The target was the regulatory protein RecX from Sphingobacteriales.

Target sequence: MDIVKVRKIKLSLPQALEKIKHWCAYQERAHYETRGKLYDYGLSSSDIEEALAVLVSENYLNEERFAETFARGKFRIKQWGKNKIKAELKFKKVSDYSINKALKQIDHTDYRKTIEKLITRKLRETKEKVPYKKNYKVLQYLMSRGFEHDIVSDILKLKND

Starting minibinder sequence: MVSPESLEEFRRLVQKLIEKAEAAGDEDALEELQEYLQGSENPNLTPEQFYDLVHEAGDVHQMLVARGIMEADPEMQELRDAAEDALFSQ

A model of the two together, with the target as the first chain:
């Protein structure tokens, strides 16, 4: 794979640990992302595993904490639905256990209110005049943001009445 | 201080992602990318804010690649590396 990034100057394990700890302290990091960063520092496979063990033992890395922080931020700030959050966390190689635990922390009432707000906004913004076509476009938009078809459909039915 | 060169490269790469998202009909990705492009127009953009924009755009890039909408663009990784070096070098 010739498009792989060229490795930077090789760091010693102590140099890499100092640098990676600062990088992890800036924001929560996935294990997968952190492994890639240590590889970019030029560490051997054994040194990468040692560095990861140190980061976990010193609580610089925590998969559950990463997943919870990620899910909370994407929902509250970006208004992502659970399906999109889940897909992104899977792409980042987070375990199903950590993903499910993180999604459970999203308050059901807040989640439903966000869907209602987005539906109302999108109904107002959509140019389509034919009601069932308009509802279809709104549904597709909400689903593309990761919101569940059944919840969105139910709310759309209520607004039609 | 974020260099004009880095900002110009960021905007060029994000425009490329916008074109791919638009062609694929990915309205959600398009909205996110347009927001990031607008954020880059902030004349007082800090290195921390620039790093965040590059990281967010990079996440969209990875999702577009994973969905088969585009191939991985090595310039995106080079930009992420440059932003990271500017923020975490010392």
């Amino acid at each position: 794979m010739d498009i792989v990034k060229v490795r930077k100057i090789k760091l010693s394990l102590p140099q890499a640990l100092e640098k990676i700890k600062h990088w992890c302290a800036y924001q929560e990091r996935a294990h997968y992302e952190t492994r890639g960063k240590l590889y970019d520092y030029g560490l051997s496979s054994s040194d990468i595993e040692e560095a990861l063990a140190v980061l976990v033992s010193e609580n610089y890395l925590n998969e559950e904490r990463f997943a919870e922080t990620f899910a909370r931020g994407k929902f509250r700030i970006k208004q992502w639905g659970k399906n999109k959050i889940k897909a992104e966390l899977k792409f980042k190689k987070v375990s199903d256990y950590s993903i499910n635990k993180a999604l459970k922390q999203i308050d059901h009432t807040d989640y439903r209110k966000t869907i209602e707000k987005l539906i109302t906004r999108k109904l107002r913004e959509t140019k389509e005049k034919v009601p069932y076509k308009k509802n279809y476009k709104v549904l597709q938009y909400l689903m593309s943001r990761g919101f569940e078809h059944d919840i969105v459909s139910d709310i759309l039915k209520l607004k039609n009445d | 201080m974020v260099s004009p060169e880095s900002l110009e490269e960021f905007r060029r790469l994000v425009q490329k992602l916008i074109e791919k998202a638009e062609a694929a009909g990915d309205e959600d990705a398009l909205e996110e990318l347009q927001e990031y492009l607008q954020g880059s127009e902030n004349p007082n953009l800090t290195p921390e804010q620039f790093y965040d924009l590059v990281h967010e755009a990079g996440d969209v890039h990875q999702m577009l690649v994973a969905r088969g909408i585009m191939e991985a663009d090595p310039e995106m990784q080079e930009l992420r590396d440059a932003a990271e070096d500017a923020l975490f070098s010392q």

All structures described here, and all gains and losses in binding, were computational estimates rather than measurements.

The first mutant, Asp59Glu+Met63Arg, was predicted to bind the target better than the starting design. In binder helix 3, Met63 had rested against target Glu88. Arginine kept that contact, added a salt bridge to it and reached target Trp80, which binder Glu32 ceased to touch, although it also lay near the like charge of target Lys84. Position 59 still paired with target Lys92, close to target Glu88. The new charge pair plausibly explained the gain, but neither substitution was tested alone. Both were carried forward.

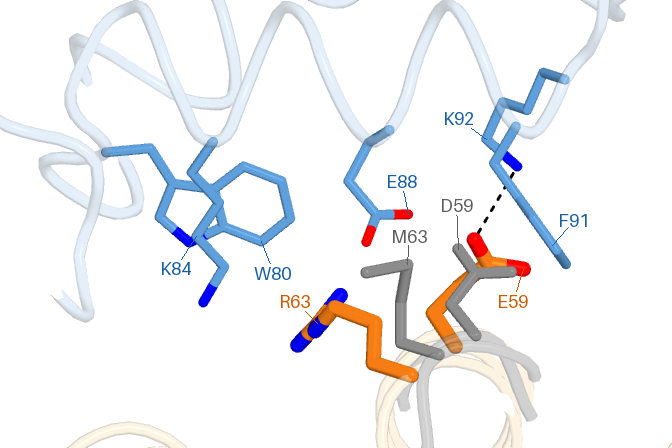
Met63Arg and Asp59Glu beside target Trp80, Lys84, Glu88, Phe91 and Lys92, with old side chains in gray, new ones in orange and target residues in blue. Each close-up shows one of several predicted models, with close polar atoms joined by dashes; the text counts only contacts that most of the models share.

With Glu32Leu+Glu48Gly, the modelled binder held the target far less firmly than the best design so far. Glu32 in helix 2 had formed a salt bridge with target Lys84, while Glu48 in helix 3 only grazed target Tyr26. The mutant could not be placed reliably on the target. Removing two negative charges, or putting flexible glycine into a helix, may have been responsible.

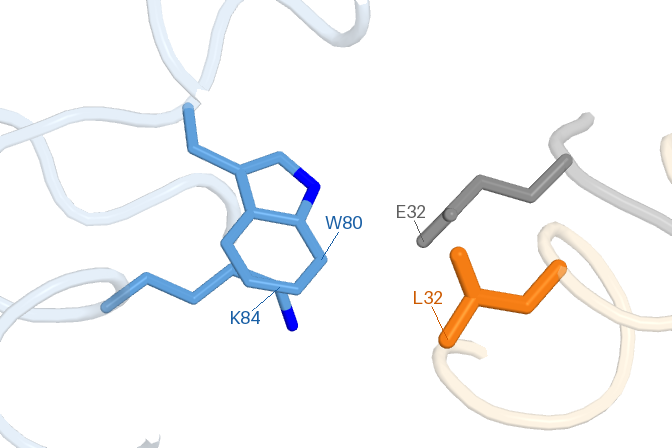
Glu32Leu, shown with target Trp80 and Lys84.

According to the prediction, Ile18Met+Val60Ala bound better than the best design so far. Neither position 18 in helix 1 nor position 60 in helix 3 touched the target consistently, before or after, and binder Glu32 lost its salt bridge to target Lys84, which suggested that this bridge was dispensable. The contacts did not explain the gain. Both substitutions joined Asp59Glu+Met63Arg in the best design so far.

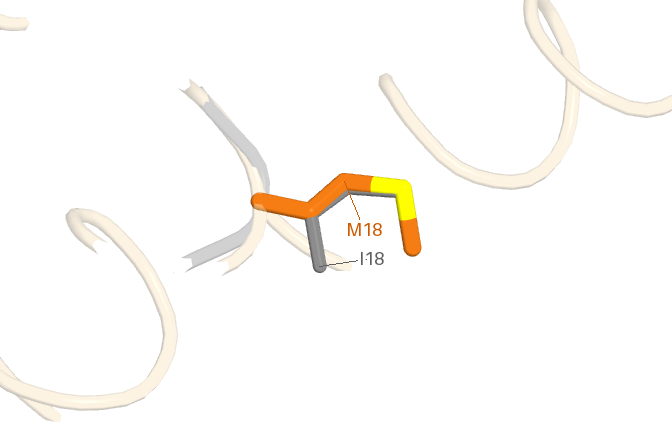
Ile18Met, with no target residue near enough to be drawn.

For Asp52Gln+Met76Phe, predicted binding deteriorated sharply. Asp52 in helix 3 had hydrogen-bonded to target Tyr26, whereas glutamine bonded to target Gln27; position 76 in helix 4 made no lasting contact in either form. A backbone hydrogen bond between binder Glu48 and target Tyr26 also disappeared. New contacts elsewhere, with target Lys74, Phe91 and Ser144, apparently did not compensate for the loosening around Tyr26.

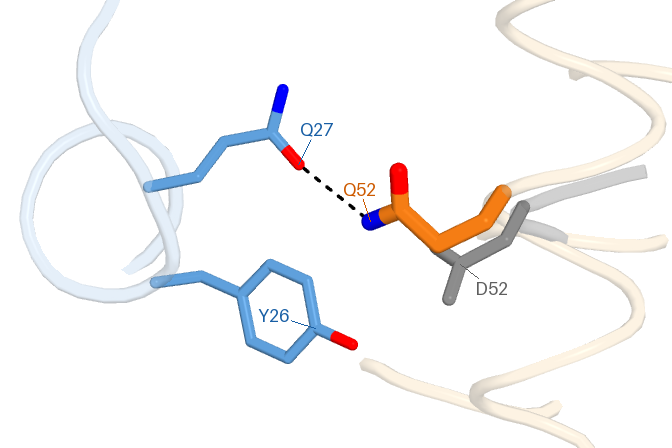
Asp52Gln, shown with target Tyr26 and Gln27.

With Arg63Ala+Phe88Tyr in place, the binder was predicted to fall far short of the best design so far. Alanine could not replace the salt bridge from Arg63 to target Glu88 or match its reach toward Trp80. In helix 4, Phe88 had nestled against target His22, Trp23 and Tyr26, where an added hydroxyl might have been hard to accommodate. No dependable model of the complex emerged, and either substitution could have caused the loss.

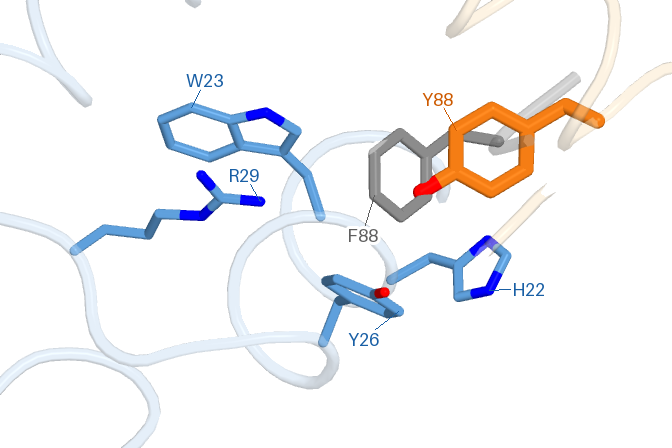
Phe88Tyr, overlaid on the earlier design's pose, with target His22, Trp23, Tyr26 and Arg29.

Glu27Lys+Tyr51Ile made the computed binding much worse. Glu27 in helix 2 had paired with target Lys122 and lain against Tyr141, while Tyr51 in helix 3 had contacted target Tyr26 and hydrogen-bonded to Arg29. The mutant's position on the target was uncertain, but lysine would presumably repel Lys122, and isoleucine offered neither an aromatic ring nor a hydroxyl.

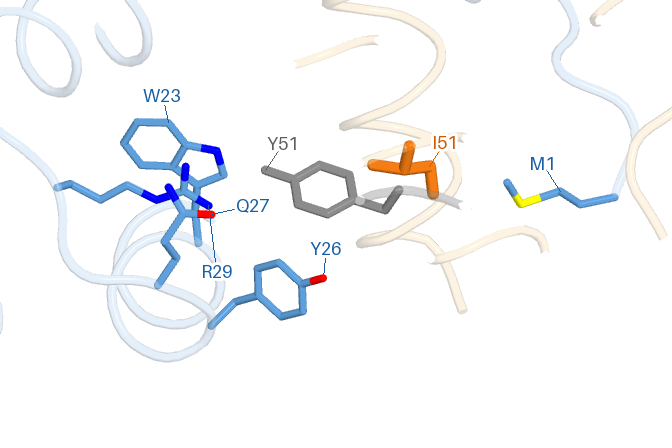
Tyr51Ile, shown with target Met1, Trp23, Tyr26, Gln27 and Arg29.

With Glu48Asp+Glu84Arg, the binder was expected to hold the target far less firmly. Glu48 had shared a backbone hydrogen bond with target Tyr26, and Glu84 in helix 4 had formed a salt bridge with target Lys37. No clear binding arrangement was found. Reversing the charge opposite Lys37 was a likely cause, although aspartate, a poorer helix former than glutamate, may have contributed.

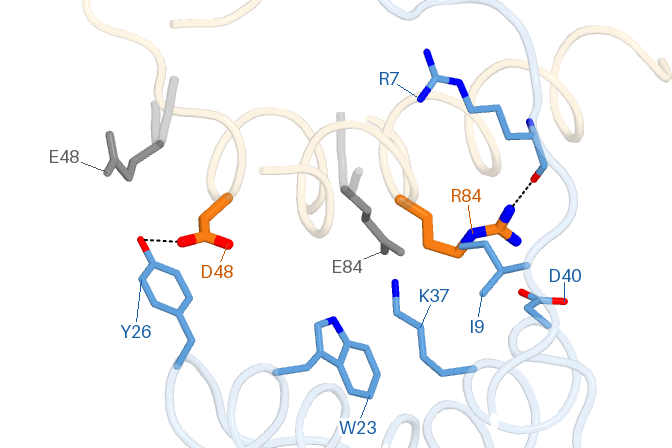
Glu84Arg and Glu48Asp, shown with target Arg7, Ile9, Trp23, Tyr26, Lys37 and Asp40.

According to the prediction, Glu31Tyr+Asp52Glu bound far worse than the best design so far. Glu31 in helix 2 had bridged to target Lys122 and both touched and hydrogen-bonded to Tyr141; tyrosine instead leaned on target Arg145. Glutamate at position 52 kept the charge but lost the bond to target Tyr26, suggesting that length mattered there. Binder Glu27 and Phe88 also parted from target Tyr141 and His22, respectively, although binder Glu32 regained a hydrogen bond to target Trp80.

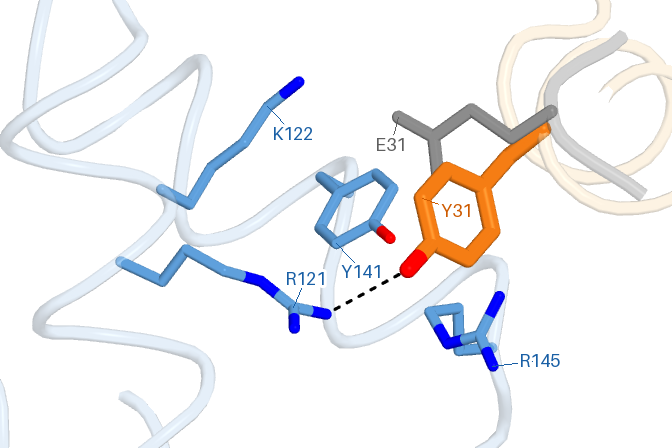
Glu31Tyr, shown with target Arg121, Lys122, Tyr141 and Arg145.

For Leu87Ala+Phe88Trp, modelled binding declined. In helix 4, alanine lost the contact that Leu87 had made with target Tyr26, whereas tryptophan met the same target residues as Phe88, namely His22, Trp23 and Tyr26. Reduced hydrophobic packing at position 87 was the simplest interpretation, but a cost from the larger ring could not be excluded.

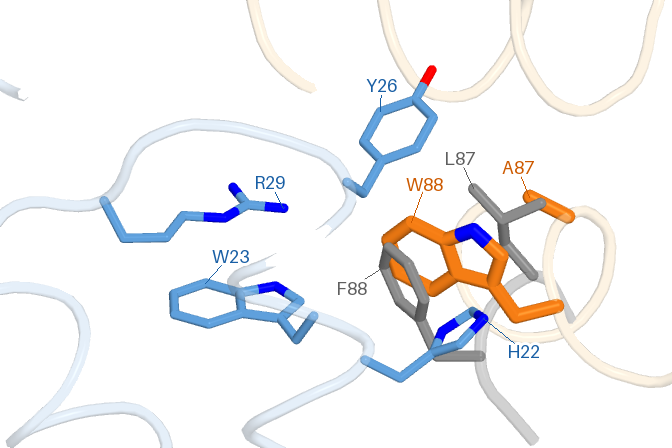
Phe88Trp and Leu87Ala, shown with target His22, Trp23, Tyr26 and Arg29.

With Asp28Gln+Glu56Gln in place, the binder greatly underperformed the best design so far in the prediction. Asp28 in helix 2 had formed salt bridges with target Lys84 and Arg145, and Glu56 in helix 3 with target Lys74. The mutant complex could not be modelled with confidence. Neutral amides cannot form salt bridges, so the binder had probably lost attraction to these basic residues.

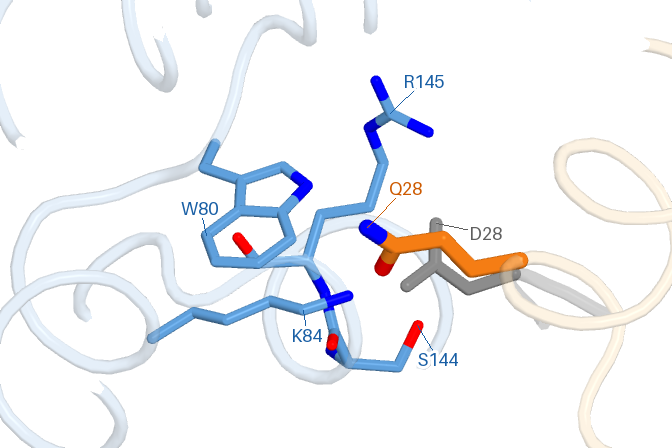
Asp28Gln, overlaid on the earlier design's pose, with target Trp80, Lys84, Ser144 and Arg145.

Glu59Arg+Phe88Glu made predicted binding much weaker. Arginine at position 59 might have eased repulsion from target Glu88, but it put a positive charge where glutamate had paired with target Lys92. At binder position 88, a carboxylate, which is costly to bury, replaced the ring that had lain against target His22, Trp23 and Tyr26. These explanations remained tentative because the mutant found no well-defined placement.

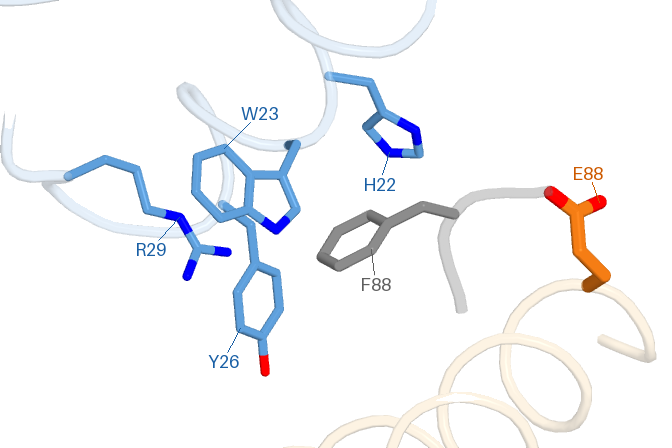
Phe88Glu, overlaid on the earlier design's pose, with target His22, Trp23, Tyr26 and Arg29.

With Arg63Val+Phe88Tyr, the binder held the target far less firmly in the calculation, and no reliable complex resulted. Valine, like alanine, lacked the charge and length with which Arg63 had engaged target Glu88 and Trp80. Since Phe88Tyr again accompanied the loss of that arginine, the effect of its hydroxyl on the target's aromatic patch remained unresolved.

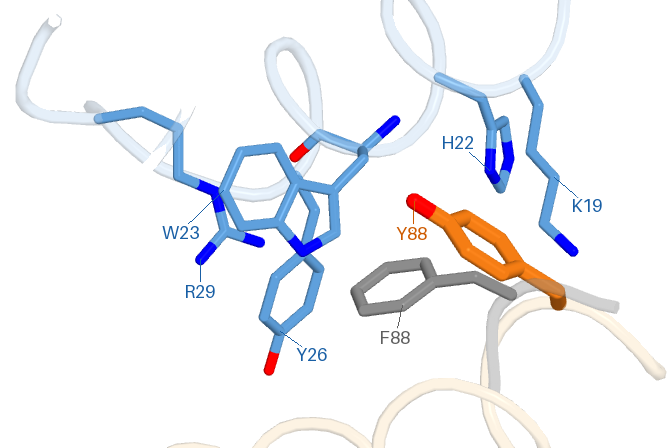
Phe88Tyr, shown with target Lys19, His22, Trp23, Tyr26 and Arg29.

For Glu78Ile+Leu87Tyr, expected binding fell steeply. In helix 4, isoleucine gave up only a marginal contact with target Ile3, and tyrosine lay against target Tyr26 as leucine had. Elsewhere, binder Asp81 came near the like charge of target Asp40, and the backbone bond between binder Glu48 and target Tyr26 was lost. The bulkier ring may have shifted the binder unfavorably, though it was not tested alone.

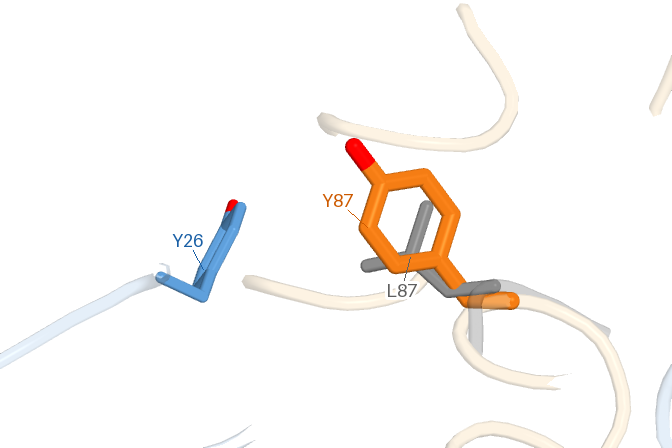
Leu87Tyr, shown with target Tyr26.

With His55Glu+His61Tyr in place, the binder was predicted to underperform the best design so far. In helix 3, glutamate lost the hydrogen bond that His55 had made to target Gln27, while position 61 had no persistent contact before or after. Binder Glu56 switched from target Lys74 to Lys78. These changes may have outweighed the renewed bonds from binder Glu32 to target Trp80 and Lys84, and the separation of binder Glu59 from target Glu88.

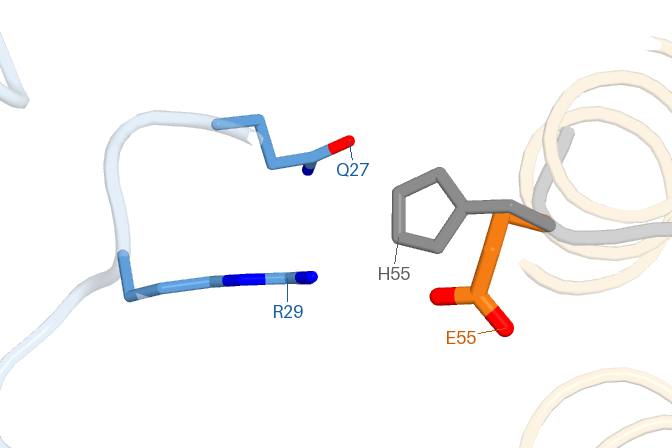
His55Glu, shown with target Gln27 and Arg29.

Glu27Asp+Glu84Lys made modelled binding far worse. Aspartate shortened the side chain that had reached target Lys122 and Tyr141, and lysine reversed the charge facing target Lys37. The mutant's orientation was left undetermined. The result agreed with repulsion from Lys37, as inferred for Glu84Arg, although neither reversal was examined alone.

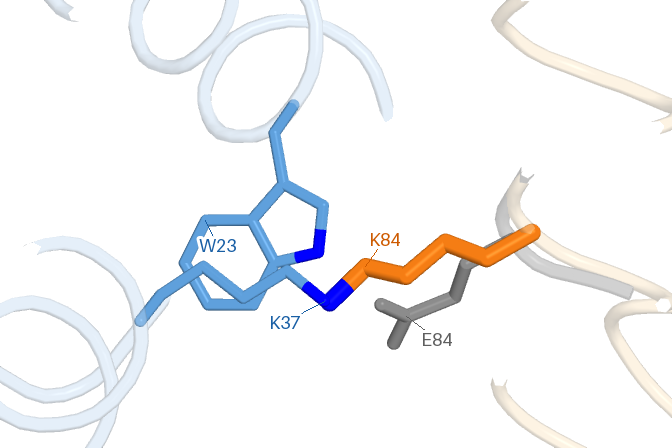
Glu84Lys, overlaid on the earlier design's pose, with target Trp23 and Lys37.

According to the prediction, Glu48Gln+Arg63Glu bound much worse than the best design so far, and it yielded no trustworthy bound structure. Glutamine could in principle have kept the backbone bond with target Tyr26. Glutamate at position 63, however, would have turned the salt bridge with target Glu88 into a repulsion, which nearby target Lys84 apparently did not offset.

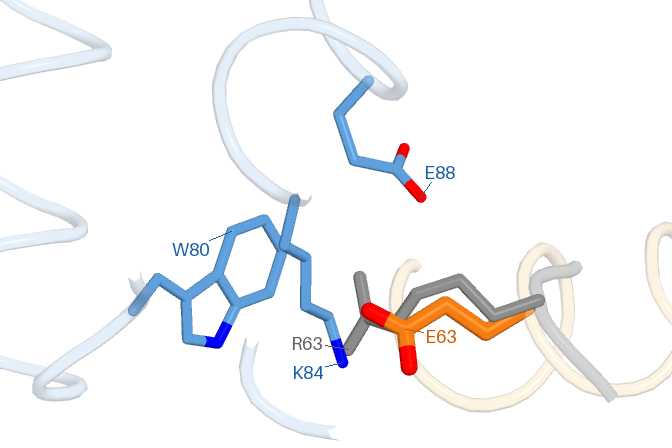
Arg63Glu, shown with target Trp80, Lys84 and Glu88.

The best design overall was therefore the third mutant, carrying Ile18Met+Asp59Glu+Val60Ala+Met63Arg. It was predicted to bind far better than the starting design, and its interface was modelled with confidence.

Final sequence: MVSPESLEEFRRLVQKLMEKAEAAGDEDALEELQEYLQGSENPNLTPEQFYDLVHEAGEAHQRLVARGIMEADPEMQELRDAAEDALFSQ

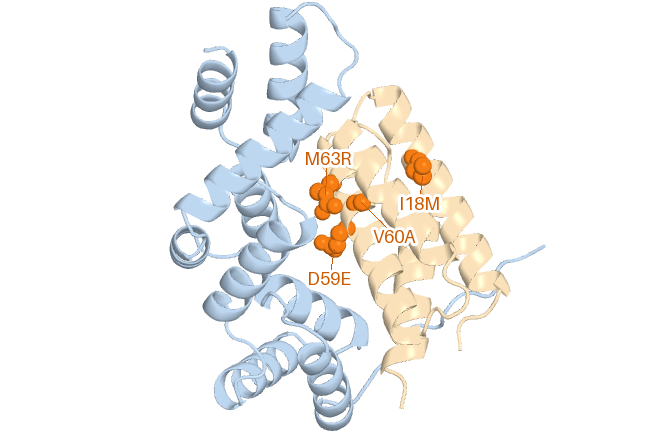
The whole final complex, with the target in pale blue, the binder in pale orange and the side chains that differ from the start as orange spheres.

Taken together, the predictions favored a binder that met the target's basic residues with acidic side chains: Glu27 and Glu31 at target Lys122 and neighboring Tyr141, Asp28 at target Lys84 and Arg145, Glu56 at target Lys74, Glu59 at target Lys92, and Glu84 at target Lys37. Binder position 63 instead suited a long, positive arginine, lying against target Trp80 and pairing with target Glu88. The target's aromatic patch of His22, Trp23 and Tyr26 was best covered by binder Phe88, with Leu87 and Tyr51 also against Tyr26. Alongside it, binder Tyr51, Asp52 and His55 supplied hydrogen bonds to target Arg29, Tyr26 and Gln27, respectively. Binder Met18 and Ala60 were favored jointly, without lasting target contact.

Because every substitution came with a partner, the lessons for single positions remained inferences. With that qualification, the predictions argued against reversing or neutralizing the binder's paired charges, changing the length of Asp52 or Glu27, replacing Tyr51 or His55, shrinking or enlarging Leu87, and making Phe88 larger, more polar or charged.